# Fitting a nanobody to a DUF4326 domain-containing protein

A histidine in a loop of the target, a DUF4326 domain-containing protein, is the landmark of this site: three side chains of the starting nanobody meet it. All structures and effects on binding described here are computed predictions, not measurements.

Target sequence: MRTRVTNIRYTFIDTRLIGTIRIDRTTIFGNPFKIKKGCTRKQSIEKFKSYFYNRIKTDKVFRQRIKALGGHVLGCWCKPLLCHGDIIVEYLDSENEKKKTYNRIG

Starting nanobody: QVQLVESGGGLVQPGGSLRLSCVDSRSISGIYVYNWYRQAPGKERELVAALFSGGGTNYADSVKGRFTISRDNAKNTVYLQMRDLKPEDTAVYYCNLLDLTTGTPSPWGQGTQVTVSS

Here is the predicted structure of the unmutated complex.
């Protein structure tokens, strides 16, 4: 299964979305950079990206917890808008590509 | 926190069935997901089935309709019932538990080998 992000409010519409793992601010996977006056969605997510990759590098426990999300459906309140969950999926996808380091152009 | 032990693997012909077991040494409460993963030689470990504390299940497309994840609360055991096995199902199968409150996964066990010979 590939990791993907969905909006939690759709769980009653599509039974395939039952069993999502929440990544909102009620969990350790949340984005601490709130959207507000002076901080757009794009700015919030860019701050999250820097924060996230720094934690991935420096916090082994956080890295293990993030990797455990691999293959799951992640639930947020933002989709279809861009959200911090897209950064998490980007990381997990890049880890899969590193394991397949062989490249025809290589 | 929870040590899980996999068993039930073996050698089986294509089209055969196996039931894998994952023994959870303690009762768990709260919000969690039990997972079955598999890893074939030269491939990355992949999620094949998940069972959420609320009863929801998810399956990889490659196993949907053939594999069933379930739990016997009285035995503290999670099962993966595998039917219509194919050579591509050959792998070491691992279970783990993800505590969704803390985000903490259980340690990986040794796994159980499933071999489907063509």
């Amino acid at each position: 299964m590939r990791t993907r992000v969905t909006n939690i409010r759709y769980t009653f519409i599509d039974t395939r979305l039952i069993g999502t793992i929440r990544i909102d601010r009620t969990t350790i996977f949340g984005n601490p950079f709130k959207i507000k006056k002076g901080c757009t969605r794009k700015q919030s997510i860019e701050k999250f990206k820097s924060y996230f990759y720094n934690r991935i590098k420096t916090d082994k426990v956080f890295r293990q917890r993030i990797k455990a999300l691999g293959g799951h459906v992640l639930g947020c309140w933002c989709k279809p808008l861009l959200c911090h969950g897209d950064i998490i999926v980007e990381y997990l996808d890049s880890e899969n590509e590193k394991k397949k380091t062989y490249n025809r152009i290589g | 926190q929870v040590q899980l032990v996999e068993s039930g693997g073996g050698l089986v012909q294509p089209g055969g069935s196996l039931r894998l077991s994952c023994v959870d040494s303690r009762s768990i409460s709260g919000i969690y997901v039990y997972n079955w993963y598999r890893q074939a030689p030269g491939k990355e470990r992949e999620l094949v089935a998940a069972l959420f504390s609320g009863g929801g299940t998810n399956y990889a497309d490659s196993v949907k309709g053939r594999f069933t994840i379930s739990r016997d609360n009285a035995k503290n055991t999670v099962y993966l019932q595998m039917r219509d096995l194919k050579p591509e199902d050959t792998a070491v199968y691992y279970c783990n538990l993800l505590d969704l409150t803390t985000g903490t996964p259980s340690p990986w066990g040794q796994g159980t080998q499933v071999t489907v010979s063509s």

That histidine, H72, hydrogen-bonds to binder N35 and lies against binder V33 and L47. The nanobody's CDR2 covers the target loop from G19 to I21, while CDR3 reaches the helix carrying R65 and A68. Substitutions are always in the binder, and each mutant is built from and compared with the template, the best design so far.

## F52Y and N58D

In CDR2, F52 rests on target G19, T20 and I21, and N58 hydrogen-bonds to the G19 backbone. With both replaced, the modelled interaction gets weaker. No reliable pose emerges. Aspartate cannot donate a hydrogen bond as asparagine does, which may matter, but neither substitution is isolated.

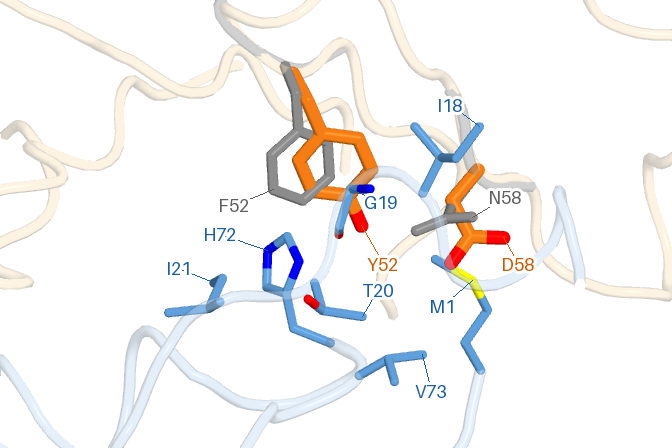
F52Y and N58D near target G19, T20, I21 and H72, with old side chains gray, new ones orange and target residues blue. Here and below, any dashes link polar atoms that lie close in one sampled model; a bond that most other predictions lack is treated as absent in the text.

## T57K and T102I

T57 in CDR2 has no steady partner, while T102 in CDR3 hydrogen-bonds through its backbone to target R65. The pair weakens the modelled interaction and leaves the placement uncertain. Isoleucine could in principle keep a backbone bond, so the contacts offer no clear explanation.

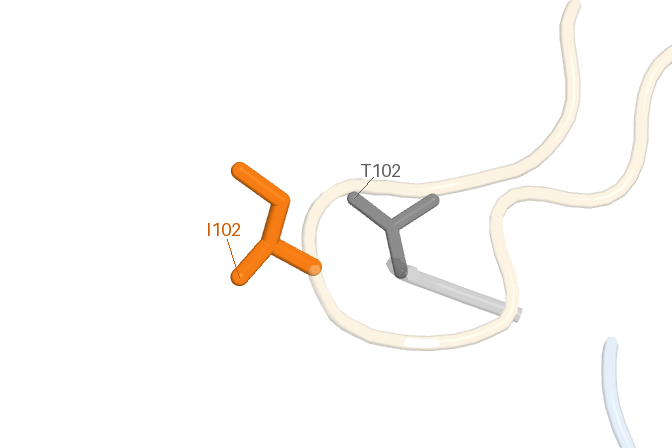
The binder's T102I substitution.

## A50N and F52Y

A50 in CDR2 just grazes target H72, beside the loop that F52 covers. Here the modelled interaction gets much weaker, with no trustworthy pose. Asparagine may be too large for the space beside the histidine, though the tyrosine arrives with it.

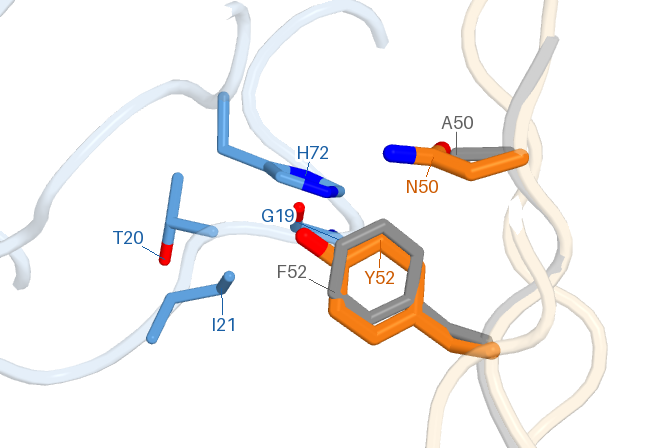
A50N and F52Y with target G19, T20, I21 and H72.

## G56A

G56 in CDR2 makes only glancing contact with target I18. Adding a methyl group strengthens the modelled interaction, and this mutant becomes the template. A56 packs against I18, and binder L47 gains a backbone-to-backbone hydrogen bond with target M1. The likely benefit is a small hydrophobic contact, perhaps helped by a stiffer loop.

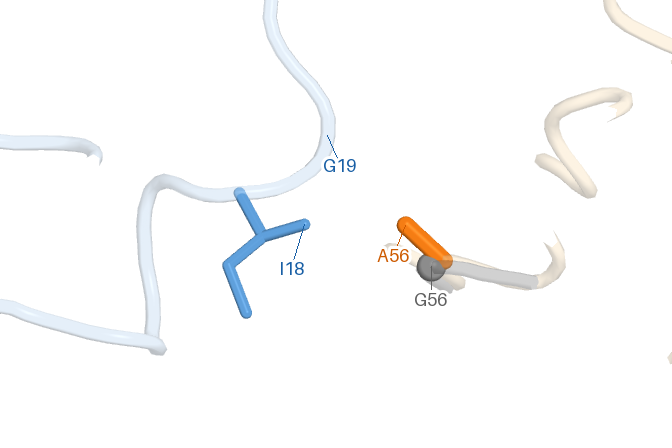
G56A beside target I18 and G19.

## V33T and G103E

V33 in CDR1 leans on target H72, and G103 in CDR3 skims target I28, F29 and R65. The modelled interaction becomes far weaker, and the binder cannot be placed confidently. Pushing a carboxylate toward two hydrophobic residues could be costly, as could making the histidine's neighbour polar.

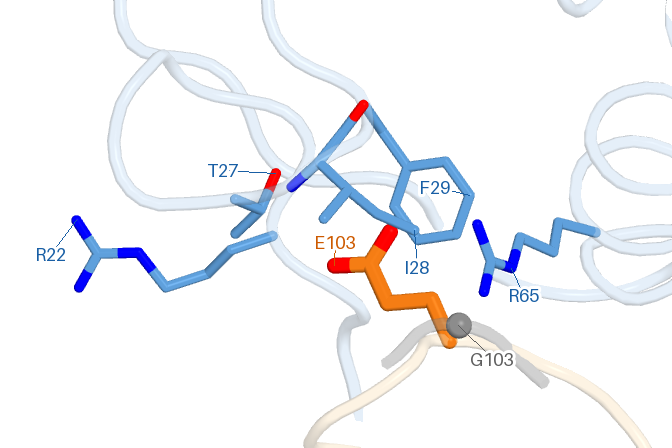
G103E near target I28, F29 and R65.

## F52Y, N58R and T101S

F52 lies on the target's G19 loop, N58 bonds to that backbone and touches target M1, and T101 in CDR3 brushes target I28. The modelled interaction gets stronger, so all three substitutions join the template.

Y52 now hydrogen-bonds to target H72 and the G19 backbone, and touches R16. R58 bonds to the target backbone at I18 and G19 and packs on V73, despite the like charge of target R4 nearby. S101 has no steady contact. The new hydrogen bonds plausibly explain the gain, although no substitution is tested alone. F52Y also appeared in two mutants predicted to be weaker, so its companions evidently matter.

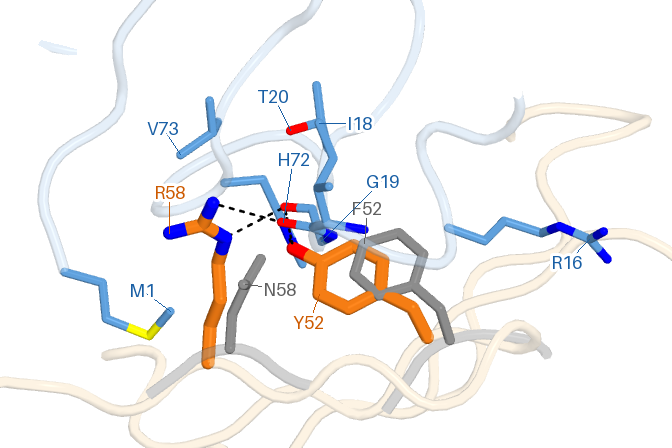
F52Y and N58R with target R16, I18, G19, H72 and V73.

## Y52R and S53R

Y52 bridges target G19 and H72, and its neighbour S53 barely reaches target R16. Two arginines here make the modelled interaction much weaker. The binder adopts another pose, in which neither has a steady partner. Losing the ring and bringing positive charge toward R16 are both plausible causes.

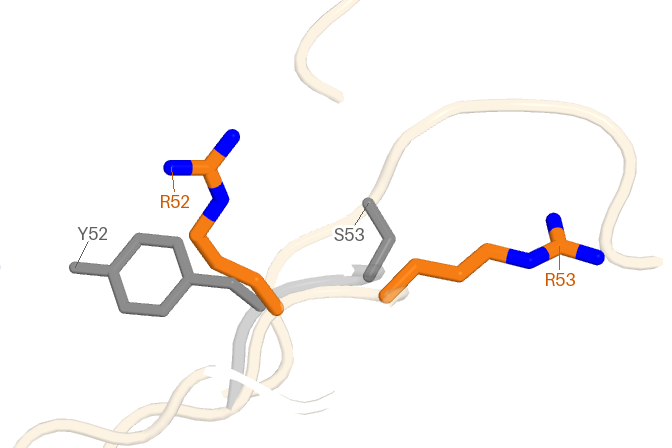
The binder's Y52R and S53R substitutions.

## I31D and T104L

I31 in CDR1 lies against target R16, and T104 in CDR3 hydrogen-bonds to target R65. The result is a stronger modelled interaction, and both substitutions are carried forward. L104 trades the hydrogen bond for packing on target Q64 and R65, probably along their aliphatic stems. D31 keeps the R16 contact, while binder Y52 loses it. An acid may suit that arginine, but no salt bridge appears, and the credit cannot be divided.

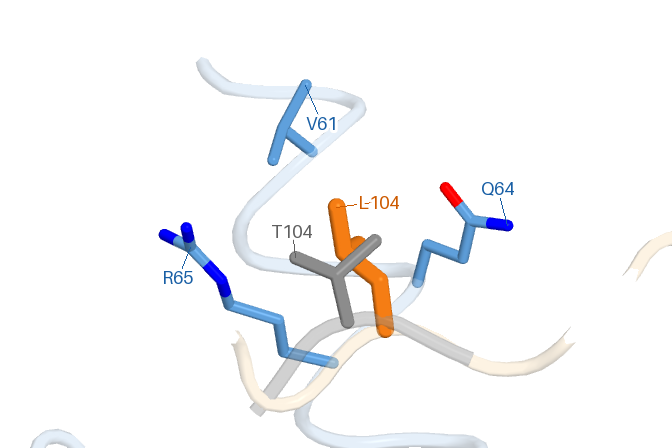
T104L beside target V61, Q64 and R65.

## A50H and P105T

A50 sits at the edge of target H72, while P105 in CDR3 rests on target Q64 and A68. The modelled interaction weakens sharply, leaving no dependable pose. A histidine at 50 may crowd the target's own, and removing the proline may loosen CDR3.

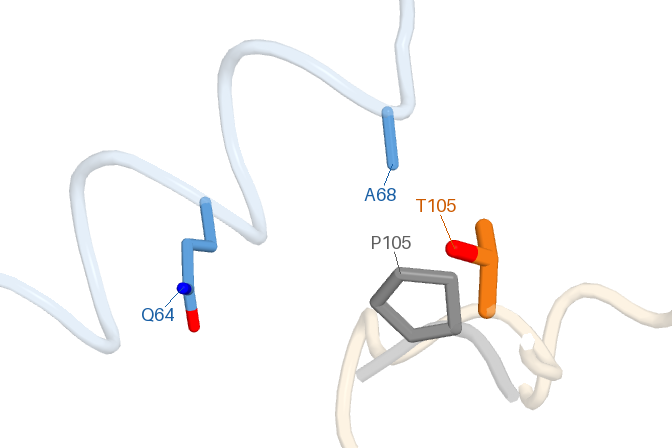
P105T with target Q64 and A68.

## A50E and R58Y

This mutant alters the light contact between A50 and target H72, along with R58, which bonds to the target backbone at I18 and G19. A far weaker modelled interaction follows, with no settled placement. Tyrosine cannot reproduce arginine's several hydrogen bonds. Three larger residues at 50 have now accompanied large losses, which suggests limited room, though none came alone.

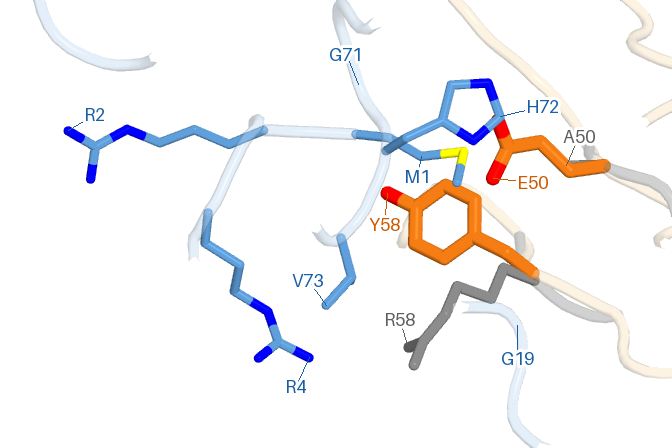
A50E and R58Y near target M1, R4, G19, H72 and V73.

## D31G

D31 packs against target R16. Removing its side chain greatly weakens the modelled interaction. G31 holds no steady contact, and the pose changes. Since both isoleucine and aspartate touch R16, the need may be for a side chain here, either to pack or to restrain CDR1.

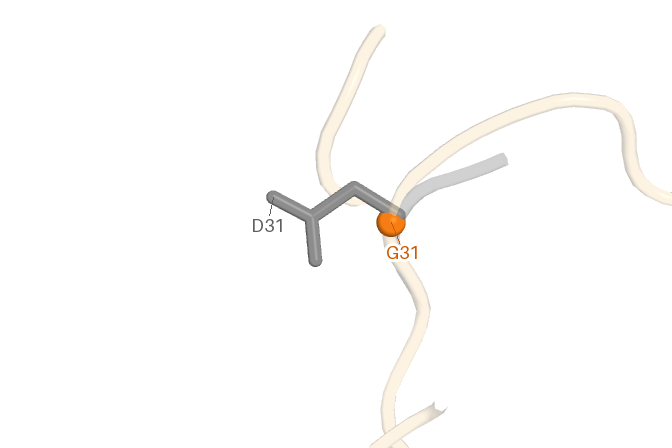
The binder's D31G substitution.

## S53Y, Y59M and G103A

All three positions touch the target lightly: S53 at R16, Y59 in CDR2 at M1, and G103 at I28, F29, R65 and A68. The modelled interaction comes out weaker. Y53 now packs on R16 and A103 on I28, F29 and R65, while M59 stays marginal. However, binder R58 loses its bonds to the target backbone at I18 and G19. The added bulk may nudge CDR2 out of register.

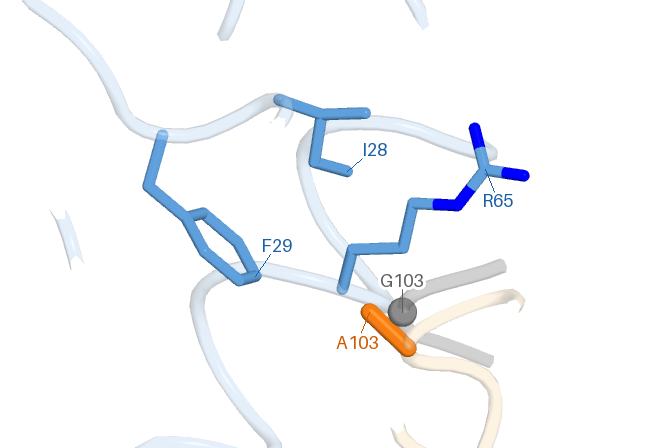
G103A with target I28, F29 and R65.

## T102N and L104W

T102 offers its backbone to target R65, and L104 covers target Q64 and R65. Replacing them leaves the modelled interaction much weaker. N102 keeps the backbone bond and W104 still meets R65, but neither W104 nor binder P105 packs on Q64. The indole may be too bulky to lie against this helix, though asparagine could contribute.

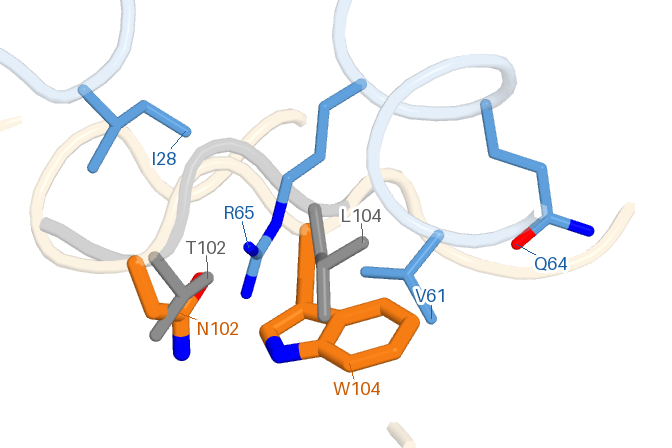
T102N and L104W near target I28, V61, Q64 and R65.

## L98V, G103E and P105Q

Within CDR3, L98 touches target A68, P105 touches target Q64 and A68, and G103 passes close to target I28 and F29. The modelled interaction gets far weaker, and no convincing pose is found. Trimming the leucine and replacing the proline may uncover A68. G103E accompanies a large loss for the second time, again in company.

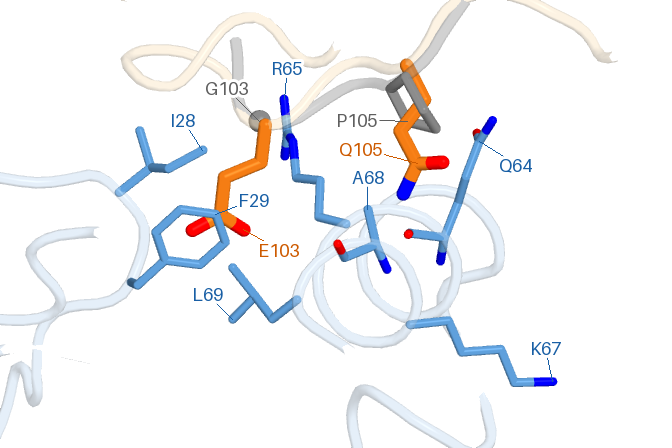
G103E and P105Q with target I28, F29, Q64, R65 and A68.

## L104E

L104 lies across target Q64 and R65. With glutamate there, the modelled interaction is weaker. E104 does form a salt bridge with R65, but the leucine's packing is gone. Farther away, binder D31 leaves target R16 and binder R58 loses its bonds to the target backbone. A salt bridge that probably competes with water seems not to repay those losses.

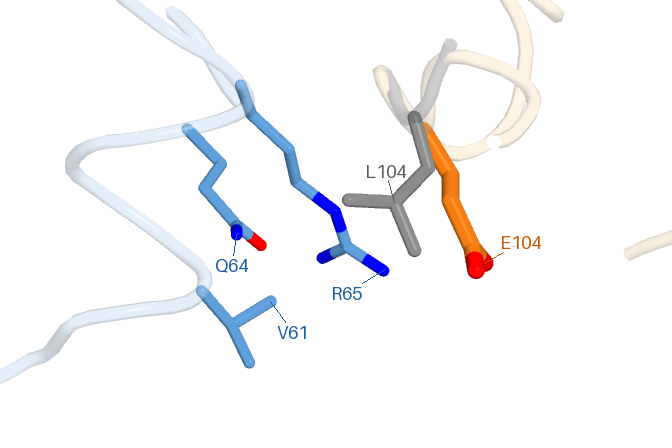
L104E beside target V61, Q64 and R65.

## Y52F, R58K and L104E

Y52 bonds to target H72, R58 bonds to the target backbone at I18 and G19, and L104 rests on the target helix. Together these substitutions weaken the modelled interaction greatly. F52 still packs on H72 but cannot hydrogen-bond to it, K58 bonds to the backbone of target R16 instead, and E104 again pairs with target R65. The loss exceeds that of L104E alone, suggesting that the hydroxyl, the guanidinium or both contribute.

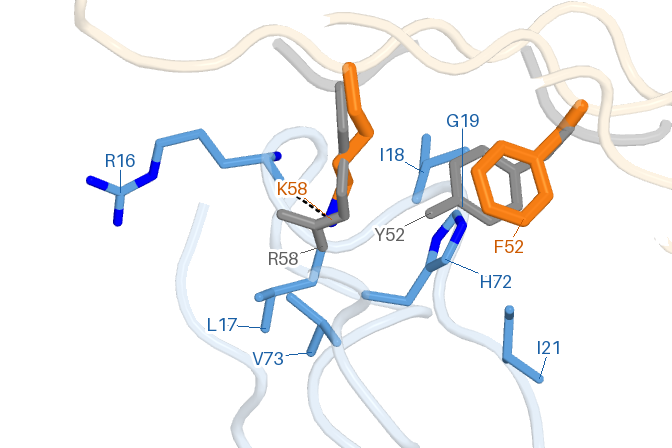
Y52F and R58K with target R16, I18, G19, I21 and H72.

## Y52N, G54E and Y59V

In CDR2, Y52 packs on target G19 and H72, G54 grazes target R16 and L17, and Y59 grazes target M1. The modelled interaction is much weaker. N52 hardly reaches G19, E54 finds no steady partner, and V59 remains peripheral. Binder D31, A56 and R58 each lose a contact too. The missing aromatic ring is a likely cause, though it is not isolated.

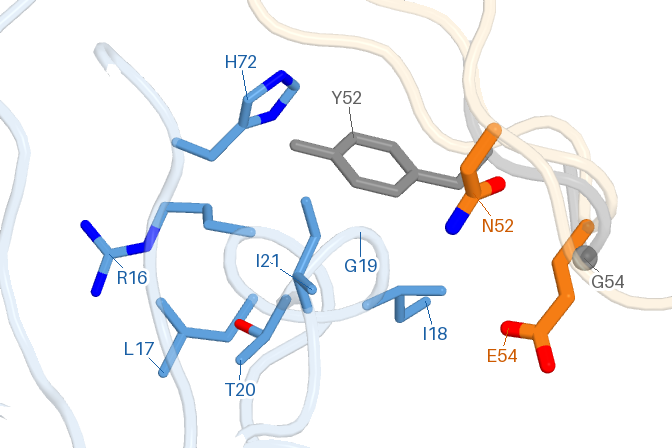
Y52N and G54E near target R16, L17, G19 and H72.

## R58L

R58 bonds to the target backbone at I18 and G19, packs on target V73 and sits near target R4. With leucine, the modelled interaction is essentially unchanged, and the template keeps its arginine. L58 packs on target M1, H72 and V73, and binder T57 gains a backbone bond to G19, although packing on target R16 and I18 is lost. Hydrophobic contact and relief from charge repulsion may offset what is given up.

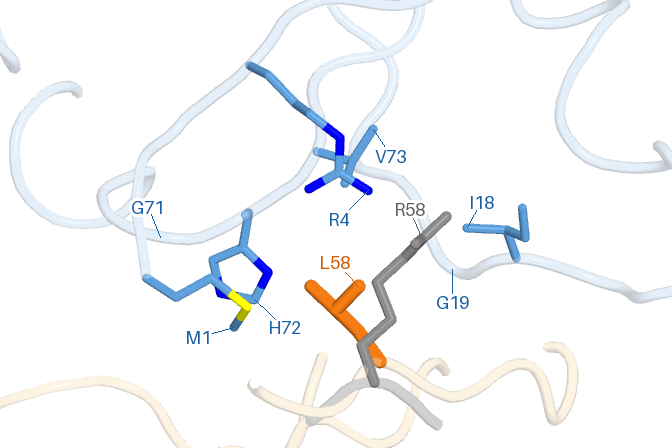
R58L with target M1, R4, G19, H72 and V73.

## The resulting design

The best design carries I31D, F52Y, G56A, N58R, T101S and T104L. Its modelled interaction is far stronger than the starting nanobody's, and its interface is confidently predicted.

Final sequence: QVQLVESGGGLVQPGGSLRLSCVDSRSISGDYVYNWYRQAPGKERELVAALYSGGATRYADSVKGRFTISRDNAKNTVYLQMRDLKPEDTAVYYCNLLDLSTGLPSPWGQGTQVTVSS

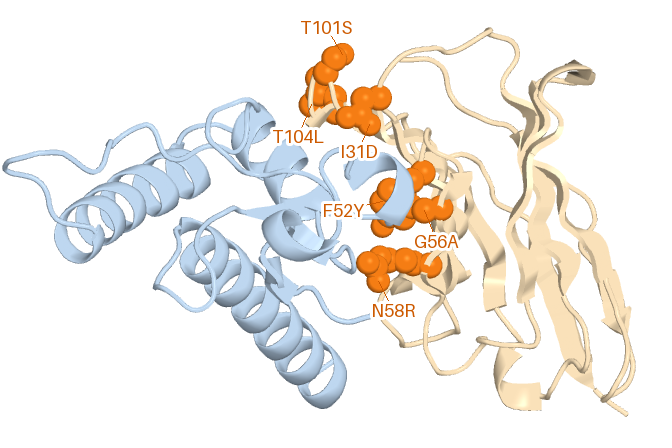
The whole final complex, with the target pale blue, the binder pale orange and side chains that differ from the start as orange spheres.

## What this target wants

Around target H72, the predictions favor a tyrosine at binder position 52 that both packs and hydrogen-bonds, supported by binder N35 and L47, which were never varied. Along the target stretch from R16 to G19, they favor a side chain at binder position 31 and alanine over glycine at 56. Position 58 accepts either arginine, bonding to the target backbone, or leucine, packing nearby. On the target helix bearing Q64, R65 and A68, they favor medium-sized nonpolar groups: binder L104, alongside L98 and P105.

The predictions argue against glycine at 31 and glutamate at 104. Less directly, since the evidence comes from combined substitutions, they also disfavor enlarging A50 or G103, removing the ring at 52, replacing P105 and placing tryptophan at 104. A new salt bridge or extra packing can come with a weaker modelled interaction when CDR2 loses its hydrogen bonds to the target loop.